Substitutions in a minibinder against a Gemmataceae SMI1/KNR4 family protein

The target was an SMI1/KNR4 family protein from Gemmataceae, possibly a single domain of it.

Target sequence: MGAEIWDVNRFGPLTEDRLVAFESELGASFPDEYRAFLLQHNGGVPNRGTFNIPGEDGGERPFHCFFALHDAPWNDSTPEGSQGFPLQAALADFRADGGPAEVLPVGKDWSGSYVCVGLAGNDRGQVLYYDHGTEQLVRLADSLAAFVAGLREP

Starting binder: MSEEEELREVFVKAFLDAIRLYLRRYRNDPEKRRAIKALFRKKIEKYRGFLTEEDIRRLRELVAQ

This is the structural model for those sequences.
């Protein structure tokens, strides 16, 4: 029984044209699975969010929300605003936090660390975790579907 | 319950669950425990205008543990 994603398309559904424009700005194409995820969900909040950092004692983390690609006004002082954190703004913050160019932040946990997808190489399409405090990148799952299916109640 | 009220309840549940997870995770690490408590207090203030007074009390009480 996998996680259900709520609050999808809160800031409007994503168009192909907007997605292509962002890929052009990024200088990379999205992995097919993430591209499909954005077109279907554009953001969203899983109804359960516990995941594990593999091999780490106390490695449980509380996932918060997926970023949404949109240009609407937003306000991160409300759950709607916070859960509609624009992907382009998240990417800018991620790079400022030392995030490597080969991954794209696609969501955040409650501590402000990032869940990412690989954009290139052997990690393409895989899900990784970037801990903003240690600046370490660790692999979480083989695919976004596997990551979402593995989300649990605390 | 309205859609907005349901979204608030989901958010508050997730917030409480996150606090529980991190306080349990750092149960033996006083420095990280202090840091994460400060982070959660800041998040409570960030969302104050959305949260009910009861939600704020529940969140603050849990962070204080």
């Amino acid at each position: 029984m996998g996680a259900e994603i709520w609050d999808v398309n809160r800031f409007g559904p994503l168009t192909e044209d907007r997605l292509v424009a962002f890929e052009s700005e990024l200088g990379a194409s999205f992995p097919d699975e993430y591209r499909a995820f954005l077109l279907q969900h554009n953001g969203g909040v899983p109804n359960r969010g516990t995941f594990n950092i593999p091999g780490e004692d106390g490695g449980e983390r509380p996932f918060h929300c997926f970023f949404a690609l949109h240009d609407a006004p937003w306000n991160d002082s409300t759950p709607e605003g916070s859960q509609g954190f624009p992907l382009q703004a998240a990417l800018a913050d991620f790079r400022a936090d030392g995030g490597p160019a080969e991954v794209l932040p696609v969501g955040k946990d409650w501590s402000g660390s990032y869940v990412c997808v690989g954009l290139a190489g052997n990690d393409r399409g895989q899900v990784l975790y970037y801990d903003h405090g240690t600046e370490q990148l660790v692999r979480l799952a083989d695919s976004l579907a596997a990551f979402v299916a593995g989300l649990r109640e605390p | 319950m309205s859609e907005e009220e349901e979204l608030r309840e989901v958010f508050v549940k997730a917030f409480l669950d996150a606090i529980r997870l991190y306080l349990r995770r750092y149960r033996n690490d006083p420095e990280k425990r202090r840091a994460i408590k400060a982070l959660f207090r800041k998040k409570i203030e960030k969302y104050r205008g959305f949260l009910t007074e009861e939600d704020i009390r529940r969140l603050r009480e849990l962070v204080a543990q």

Nothing was measured: every structure and outcome below is a computed prediction.

1. V10→L changed a residue in the binder's first helix that rested against target W6. The substitution probably left the binder holding the target more tightly. Leucine kept W6 and also reached target V45 and N47, suggesting that its extra length suited this patch. The mutant became the reference, the design on which further mutants were built and judged.

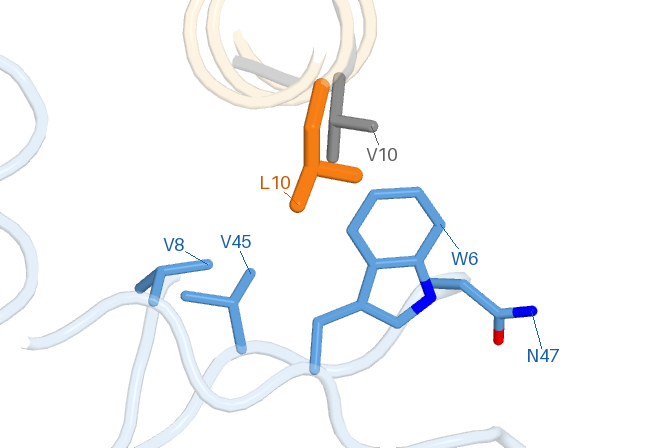
V10→L, with the old side chain gray, the new one orange, and target W6, V8, V45 and N47 blue. In every panel, a dashed line is a polar contact in that particular model; the description keeps to bonds found in a majority of the models.

2. L10→A + A14→P + F15→I replaced the new leucine and two residues lying against target W110. Relative to the reference, this mutant was predicted to bind worse. A10 reached only target W6, while P14 and I15 still met W110. Lost reach or proline's tendency to distort a helix could be responsible, but the substitutions were not separated.

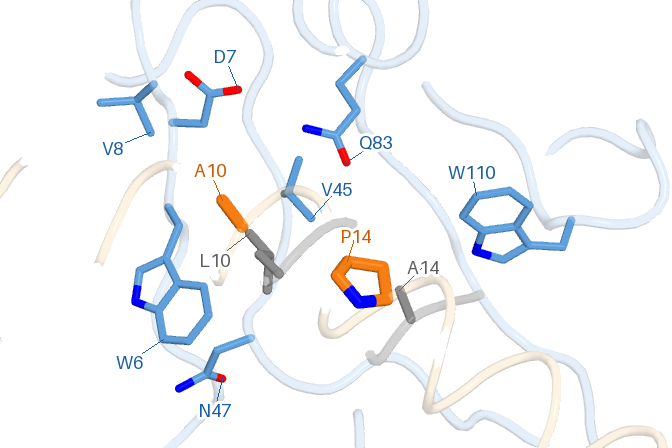
L10→A and A14→P near target W6, V45, N47 and W110.

3. F15→M altered just one of those neighbors of target W110. The mutant was predicted to outperform the reference and took its place. Methionine still touched W110, binder F40 now did too, and binder Y22 gained a hydrogen bond to the backbone of target S111. A flexible side chain may have let its neighbors settle around the tryptophan.

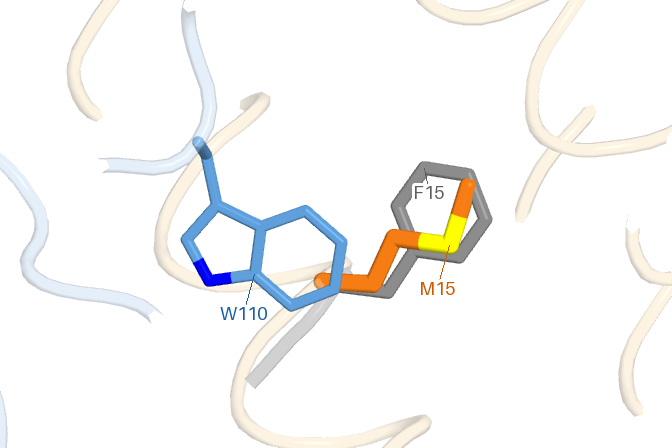
F15→M beside target W110.

4. In E4→D + Y22→T + R25→Q, binder E4 had sat near the like-charged target E80, and Y22 had contacted target P62 and the S111 backbone. R25 had formed a salt bridge with target E56 and a hydrogen bond to the G58 backbone. The predicted standing was far below the reference. D4 made no steady contact, T22 kept only P62, and Q25 bonded to the G58 and E60 backbones. Losing the S111 bond, the salt bridge or both plausibly hurt.

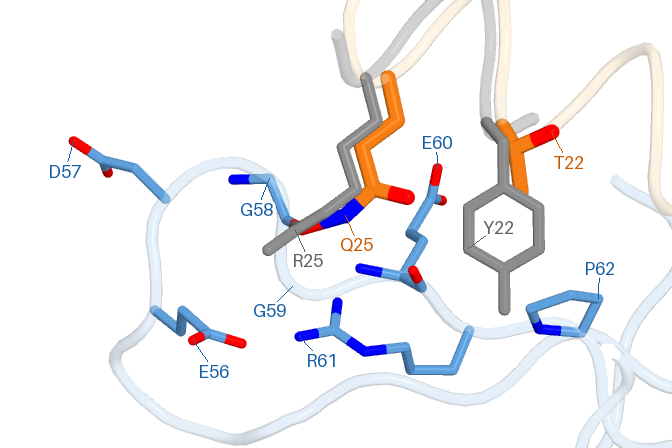
Y22→T and R25→Q near target E56, G58, E60, R61 and P62.

5. L7→F enlarged a binder residue that touched target V8. With it applied, predicted binding was reduced, and the reference stayed. The ring met target D7 and Q83 instead, while binder L10 lost target V45. In this setting, the larger residue may have disturbed the packing nearby.

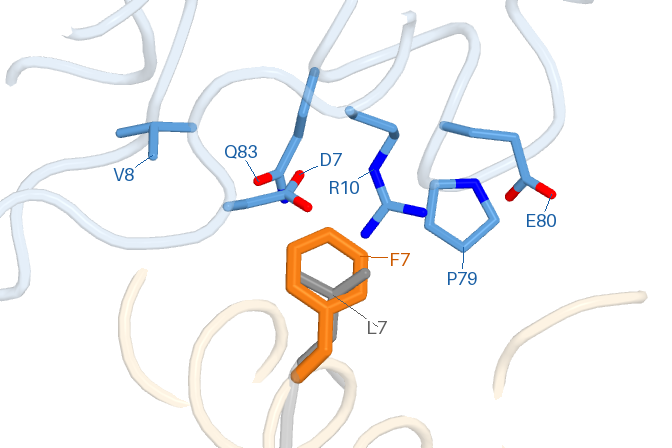
L7→F near target D7, V8 and Q83.

6. K43→H changed a lysine in the binder's second helix that lay along target W110 and hydrogen-bonded to its backbone. This probably left the binder attached far less tightly. The mutant could not be placed reliably, so its contacts were unknown. Lysine offers a long nonpolar stem with a hydrogen-bond donor at the tip, which the shorter histidine may have been unable to imitate.

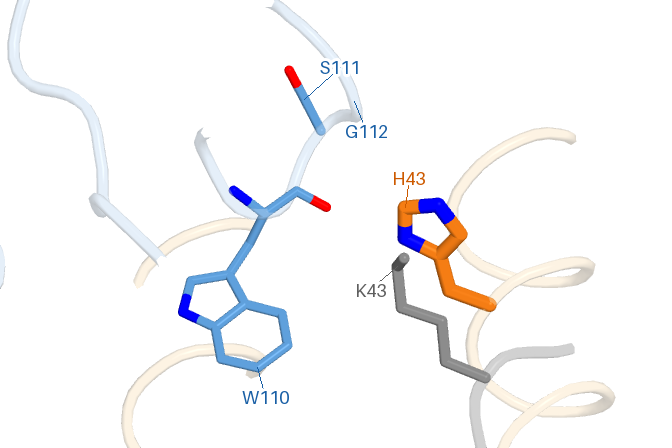
K43→H beside target W110, S111 and G112.

7. D17→E + Y22→V + F50→Y involved binder residues that touched, respectively, target P154, P62 with the S111 backbone, and P79. Against the reference, the mutant was expected to bind far worse. E17 kept P154 and remained near the like-charged target E153, and Y50 added target T78, but V22 lost the S111 bond. As in mutant 4, removing the tyrosine was a suspect, though it was not tested alone.

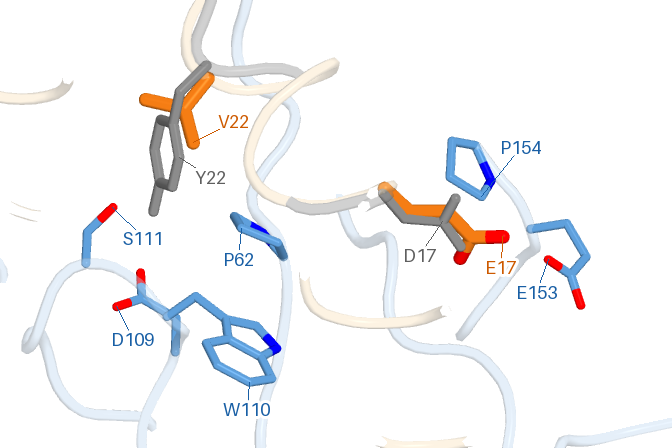
D17→E and Y22→V near target P62, S111, E153 and P154.

8. In A14→L + L21→I + K46→Y, binder A14 had touched target W110, and L21 had touched target E60, R61 and P62. K46 had met target S77 and formed a salt bridge with D76. The mutant was predicted to outperform the reference, and all three substitutions were carried forward. L14 kept W110, I21 added target T50 and P154, and Y46 only grazed S77. Broader nonpolar contact may have outweighed the lost salt bridge, but no single substitution could be credited.

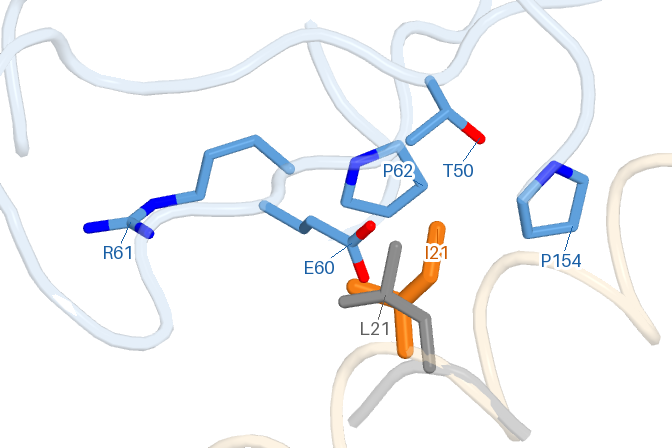
L21→I among target T50, E60, R61, P62 and P154.

9. R24→I replaced the binder's salt-bridge partner for target E60. In the prediction it roughly matched the reference, which was retained. Isoleucine found no steady contact, so the bridge apparently contributed little, as is common for charge pairs exposed to water.

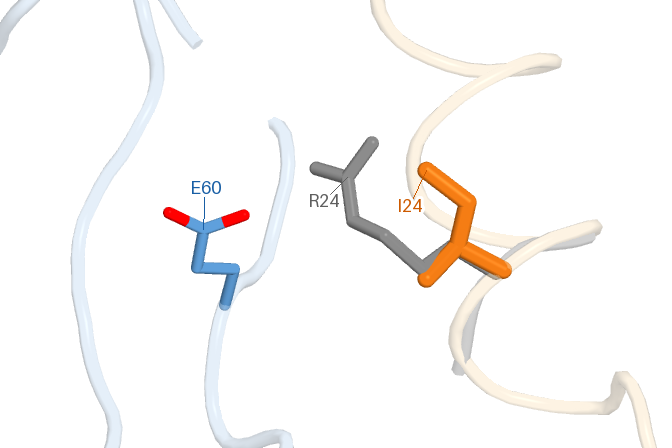
R24→I near target E60.

10. In E6→L + K13→F + R25→L, binder E6 had rested on target W6. K13 and R25 had formed salt bridges with target E153 and E56, and hydrogen bonds to the N47 and G58 backbones, respectively. Modelled binding was much reduced. All three new side chains merely brushed the target, and binder L14 lost target W110. Nonpolar groups could not replace those polar bonds, a likely cause, although the individual costs were unknown.

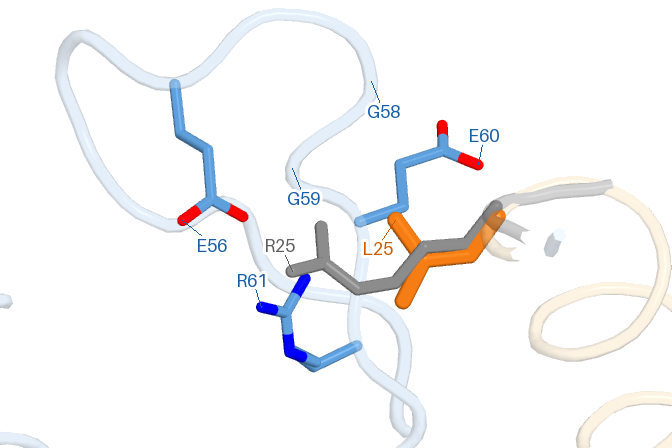
R25→L near target E56, G58, E60 and R61.

11. M15→F restored the original residue beside target W110. This probably left the binder holding on less tightly. Phenylalanine still touched W110, but binder Y22 and F40 no longer did, and Y22 lost its bond to the target S111 backbone. This mirrored mutant 3, supporting the idea that methionine helped through its neighbors.

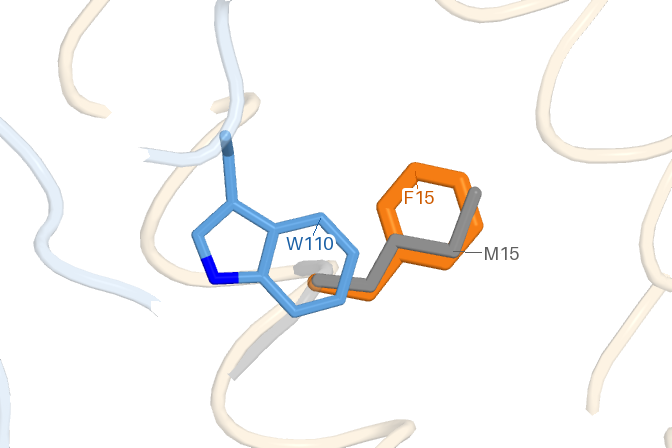
M15→F beside target W110.

12. F11→G removed a binder ring lying against target P79 and W110. Relative to the reference, the mutant was predicted to bind about the same, and it was not adopted. Glycine made only glancing contact with W110. The contacts did not explain why so large a deletion was tolerated.

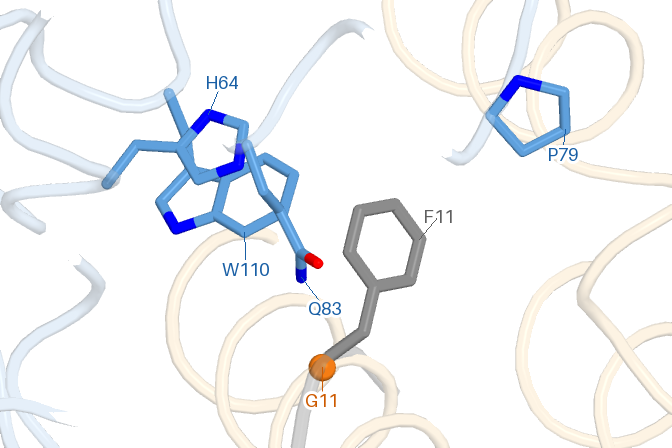
F11→G near target H64, P79, Q83 and W110.

13. L7→F was tried again, with binder L7 now touching target W6 and D7. The mutant was predicted to outperform the reference and replaced it. The ring kept both contacts and added target V45 and Q83, although binder L14 loosened from target W110. Unlike in mutant 5, F7 reached W6 and V45, perhaps because the substitutions from mutant 8 had shifted how the helix sat. A substitution's effect can depend on the surrounding sequence.

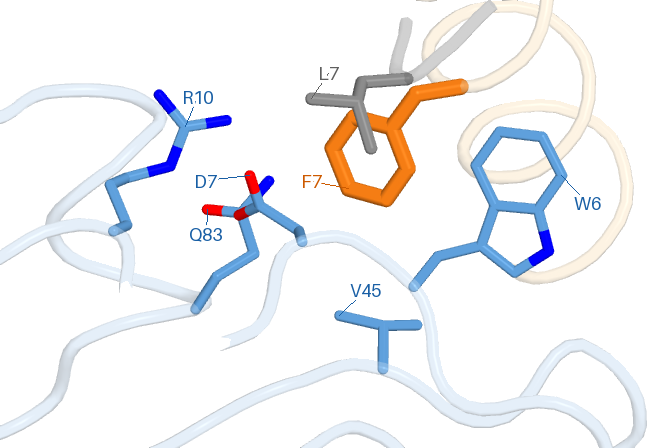
L7→F among target W6, D7, V45 and Q83.

14. In L14→W + I21→K + Y22→W, binder L14 had skimmed the target's V45–G49 loop and W110, and I21 had touched target E60 and P62. Y22 had contacted target P62, W110 and S111. The predicted standing was far below the reference. No dependable arrangement of the complex emerged. Two bulky rings and a new charge may have been too much for this surface, but the cause could not be isolated.

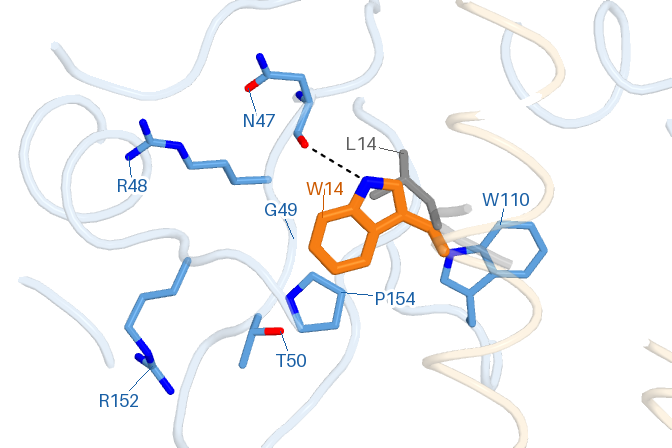
L14→W near target N47, R48, G49, T50 and W110.

15. F40→H changed a ring in the binder's second helix that leaned on target W110. With it applied, binding was expected to weaken. Histidine scarcely reached W110, suggesting that a smaller, more polar ring covered the tryptophan less well.

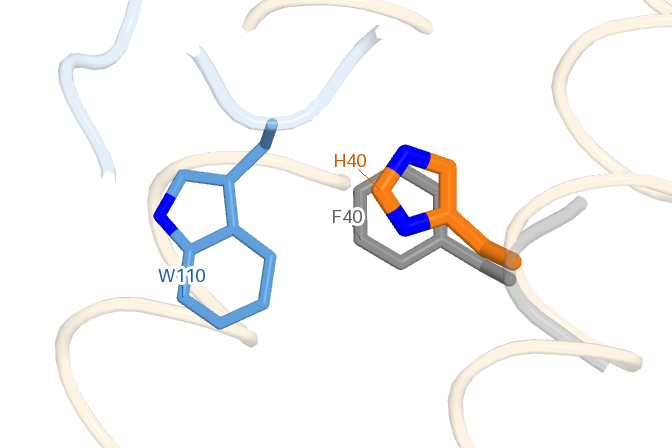
F40→H beside target W110.

16. L10→I reshaped the binder residue touching target W6 and N47. It left predicted binding about as tight, and leucine was kept. Isoleucine held both contacts, so size and nonpolar character seemed to matter more here than the position of the branch.

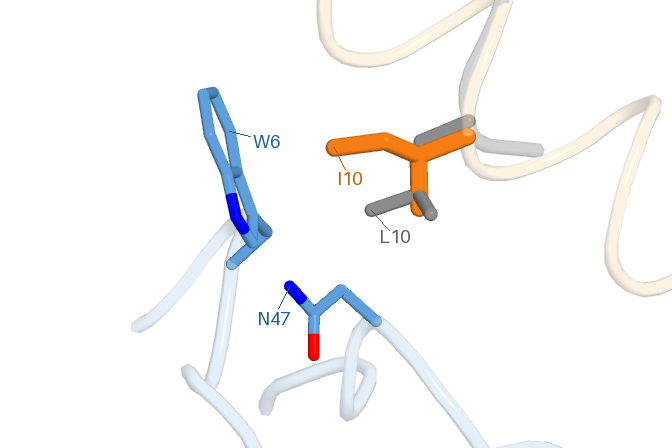
L10→I beside target W6 and N47.

17. F7→E put an acid where the binder's ring had met target W6, D7, V45 and Q83. Relative to the reference, it was predicted to bind worse. Glutamate formed a salt bridge with target R10 but sat near the like-charged target D7 and lost the ring's packing. The new charge pair apparently did not cover those costs.

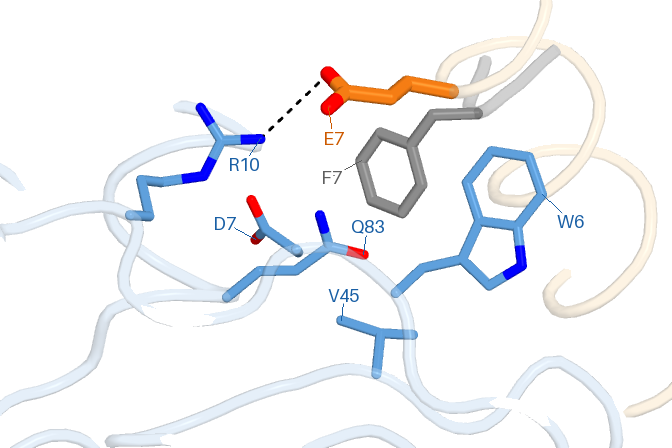
F7→E near target W6, D7, R10, V45 and Q83.

18. D17→F replaced a binder aspartate that touched target P154 and lay near the acidic target E153. The mutant was predicted to underperform the reference. Phenylalanine removed the like-charge pairing, kept P154 and added target T50. These contacts looked favorable and did not account for the outcome.

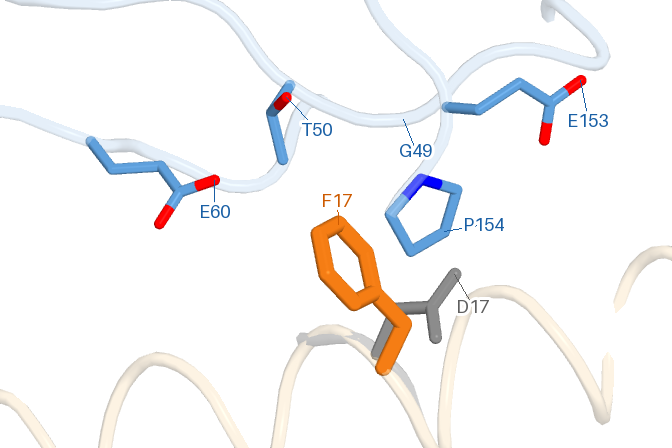
D17→F near target T50, E153 and P154.

19. Y47→S shortened a binder residue that touched target P79 and hydrogen-bonded to target S82. Its predicted standing was about level with the reference, which was kept. Serine only brushed P79 and lost the bond, suggesting that these contacts carried little weight.

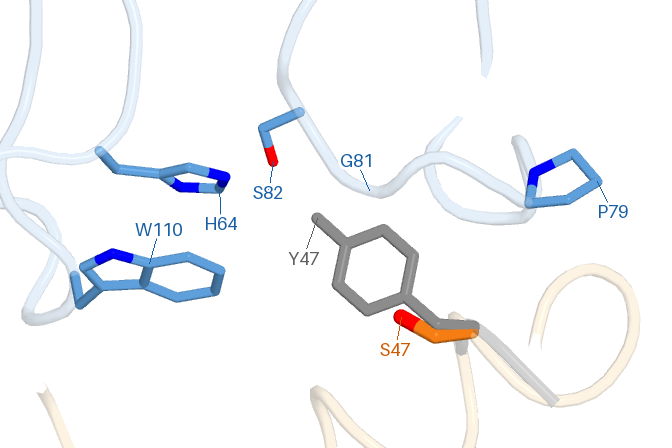
Y47→S near target P79, S82 and W110.

The best design overall was mutant 13, carrying L7→F + V10→L + A14→L + F15→M + L21→I + K46→Y. It was predicted to bind far better than the starting binder, and its interface was modelled with confidence.

Final binder: MSEEEEFRELFVKLMLDAIRIYLRRYRNDPEKRRAIKALFRKKIEYYRGFLTEEDIRRLRELVAQ

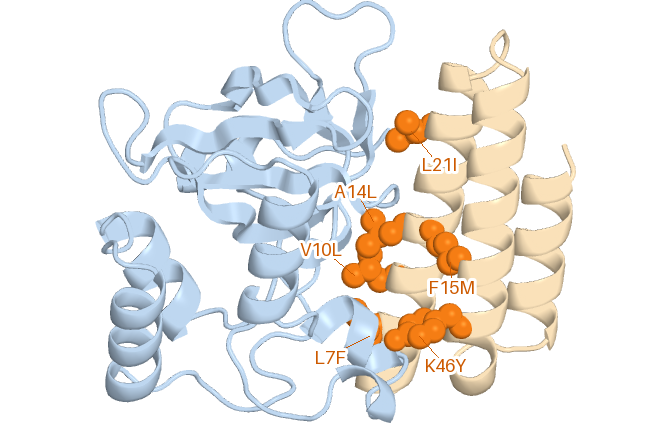
The final complex, with the target pale blue, the binder pale orange, and side chains that differ from the start as orange spheres.

The predictions favor a binder that surrounds target W110. The clearest support was for flexible methionine at binder position 15, phenylalanine at 40, and lysine at 43, which also bonded to the W110 backbone. Around target W6, they favor leucine or isoleucine at binder position 10 and phenylalanine at 7, though that ring helped only after the substitutions at 14, 21 and 46 were in place.

They also appear to favor nonpolar A18 and I21 of the binder against target P62, Y22 bonded to the target S111 backbone, and K13 and R25 paired with target E153 and E56. This evidence was weaker, since A18 was never varied and the others changed only in combinations. Binder F11, R24 and Y47 were each replaceable with little predicted effect, despite their contacts.

The predictions argue against histidine at binder position 40 or 43, glutamate at 7, and phenylalanine at 15 or 17. They also counsel caution with proline in the first helix and with replacing Y22 or R25, as every mutant that did so was predicted to bind worse.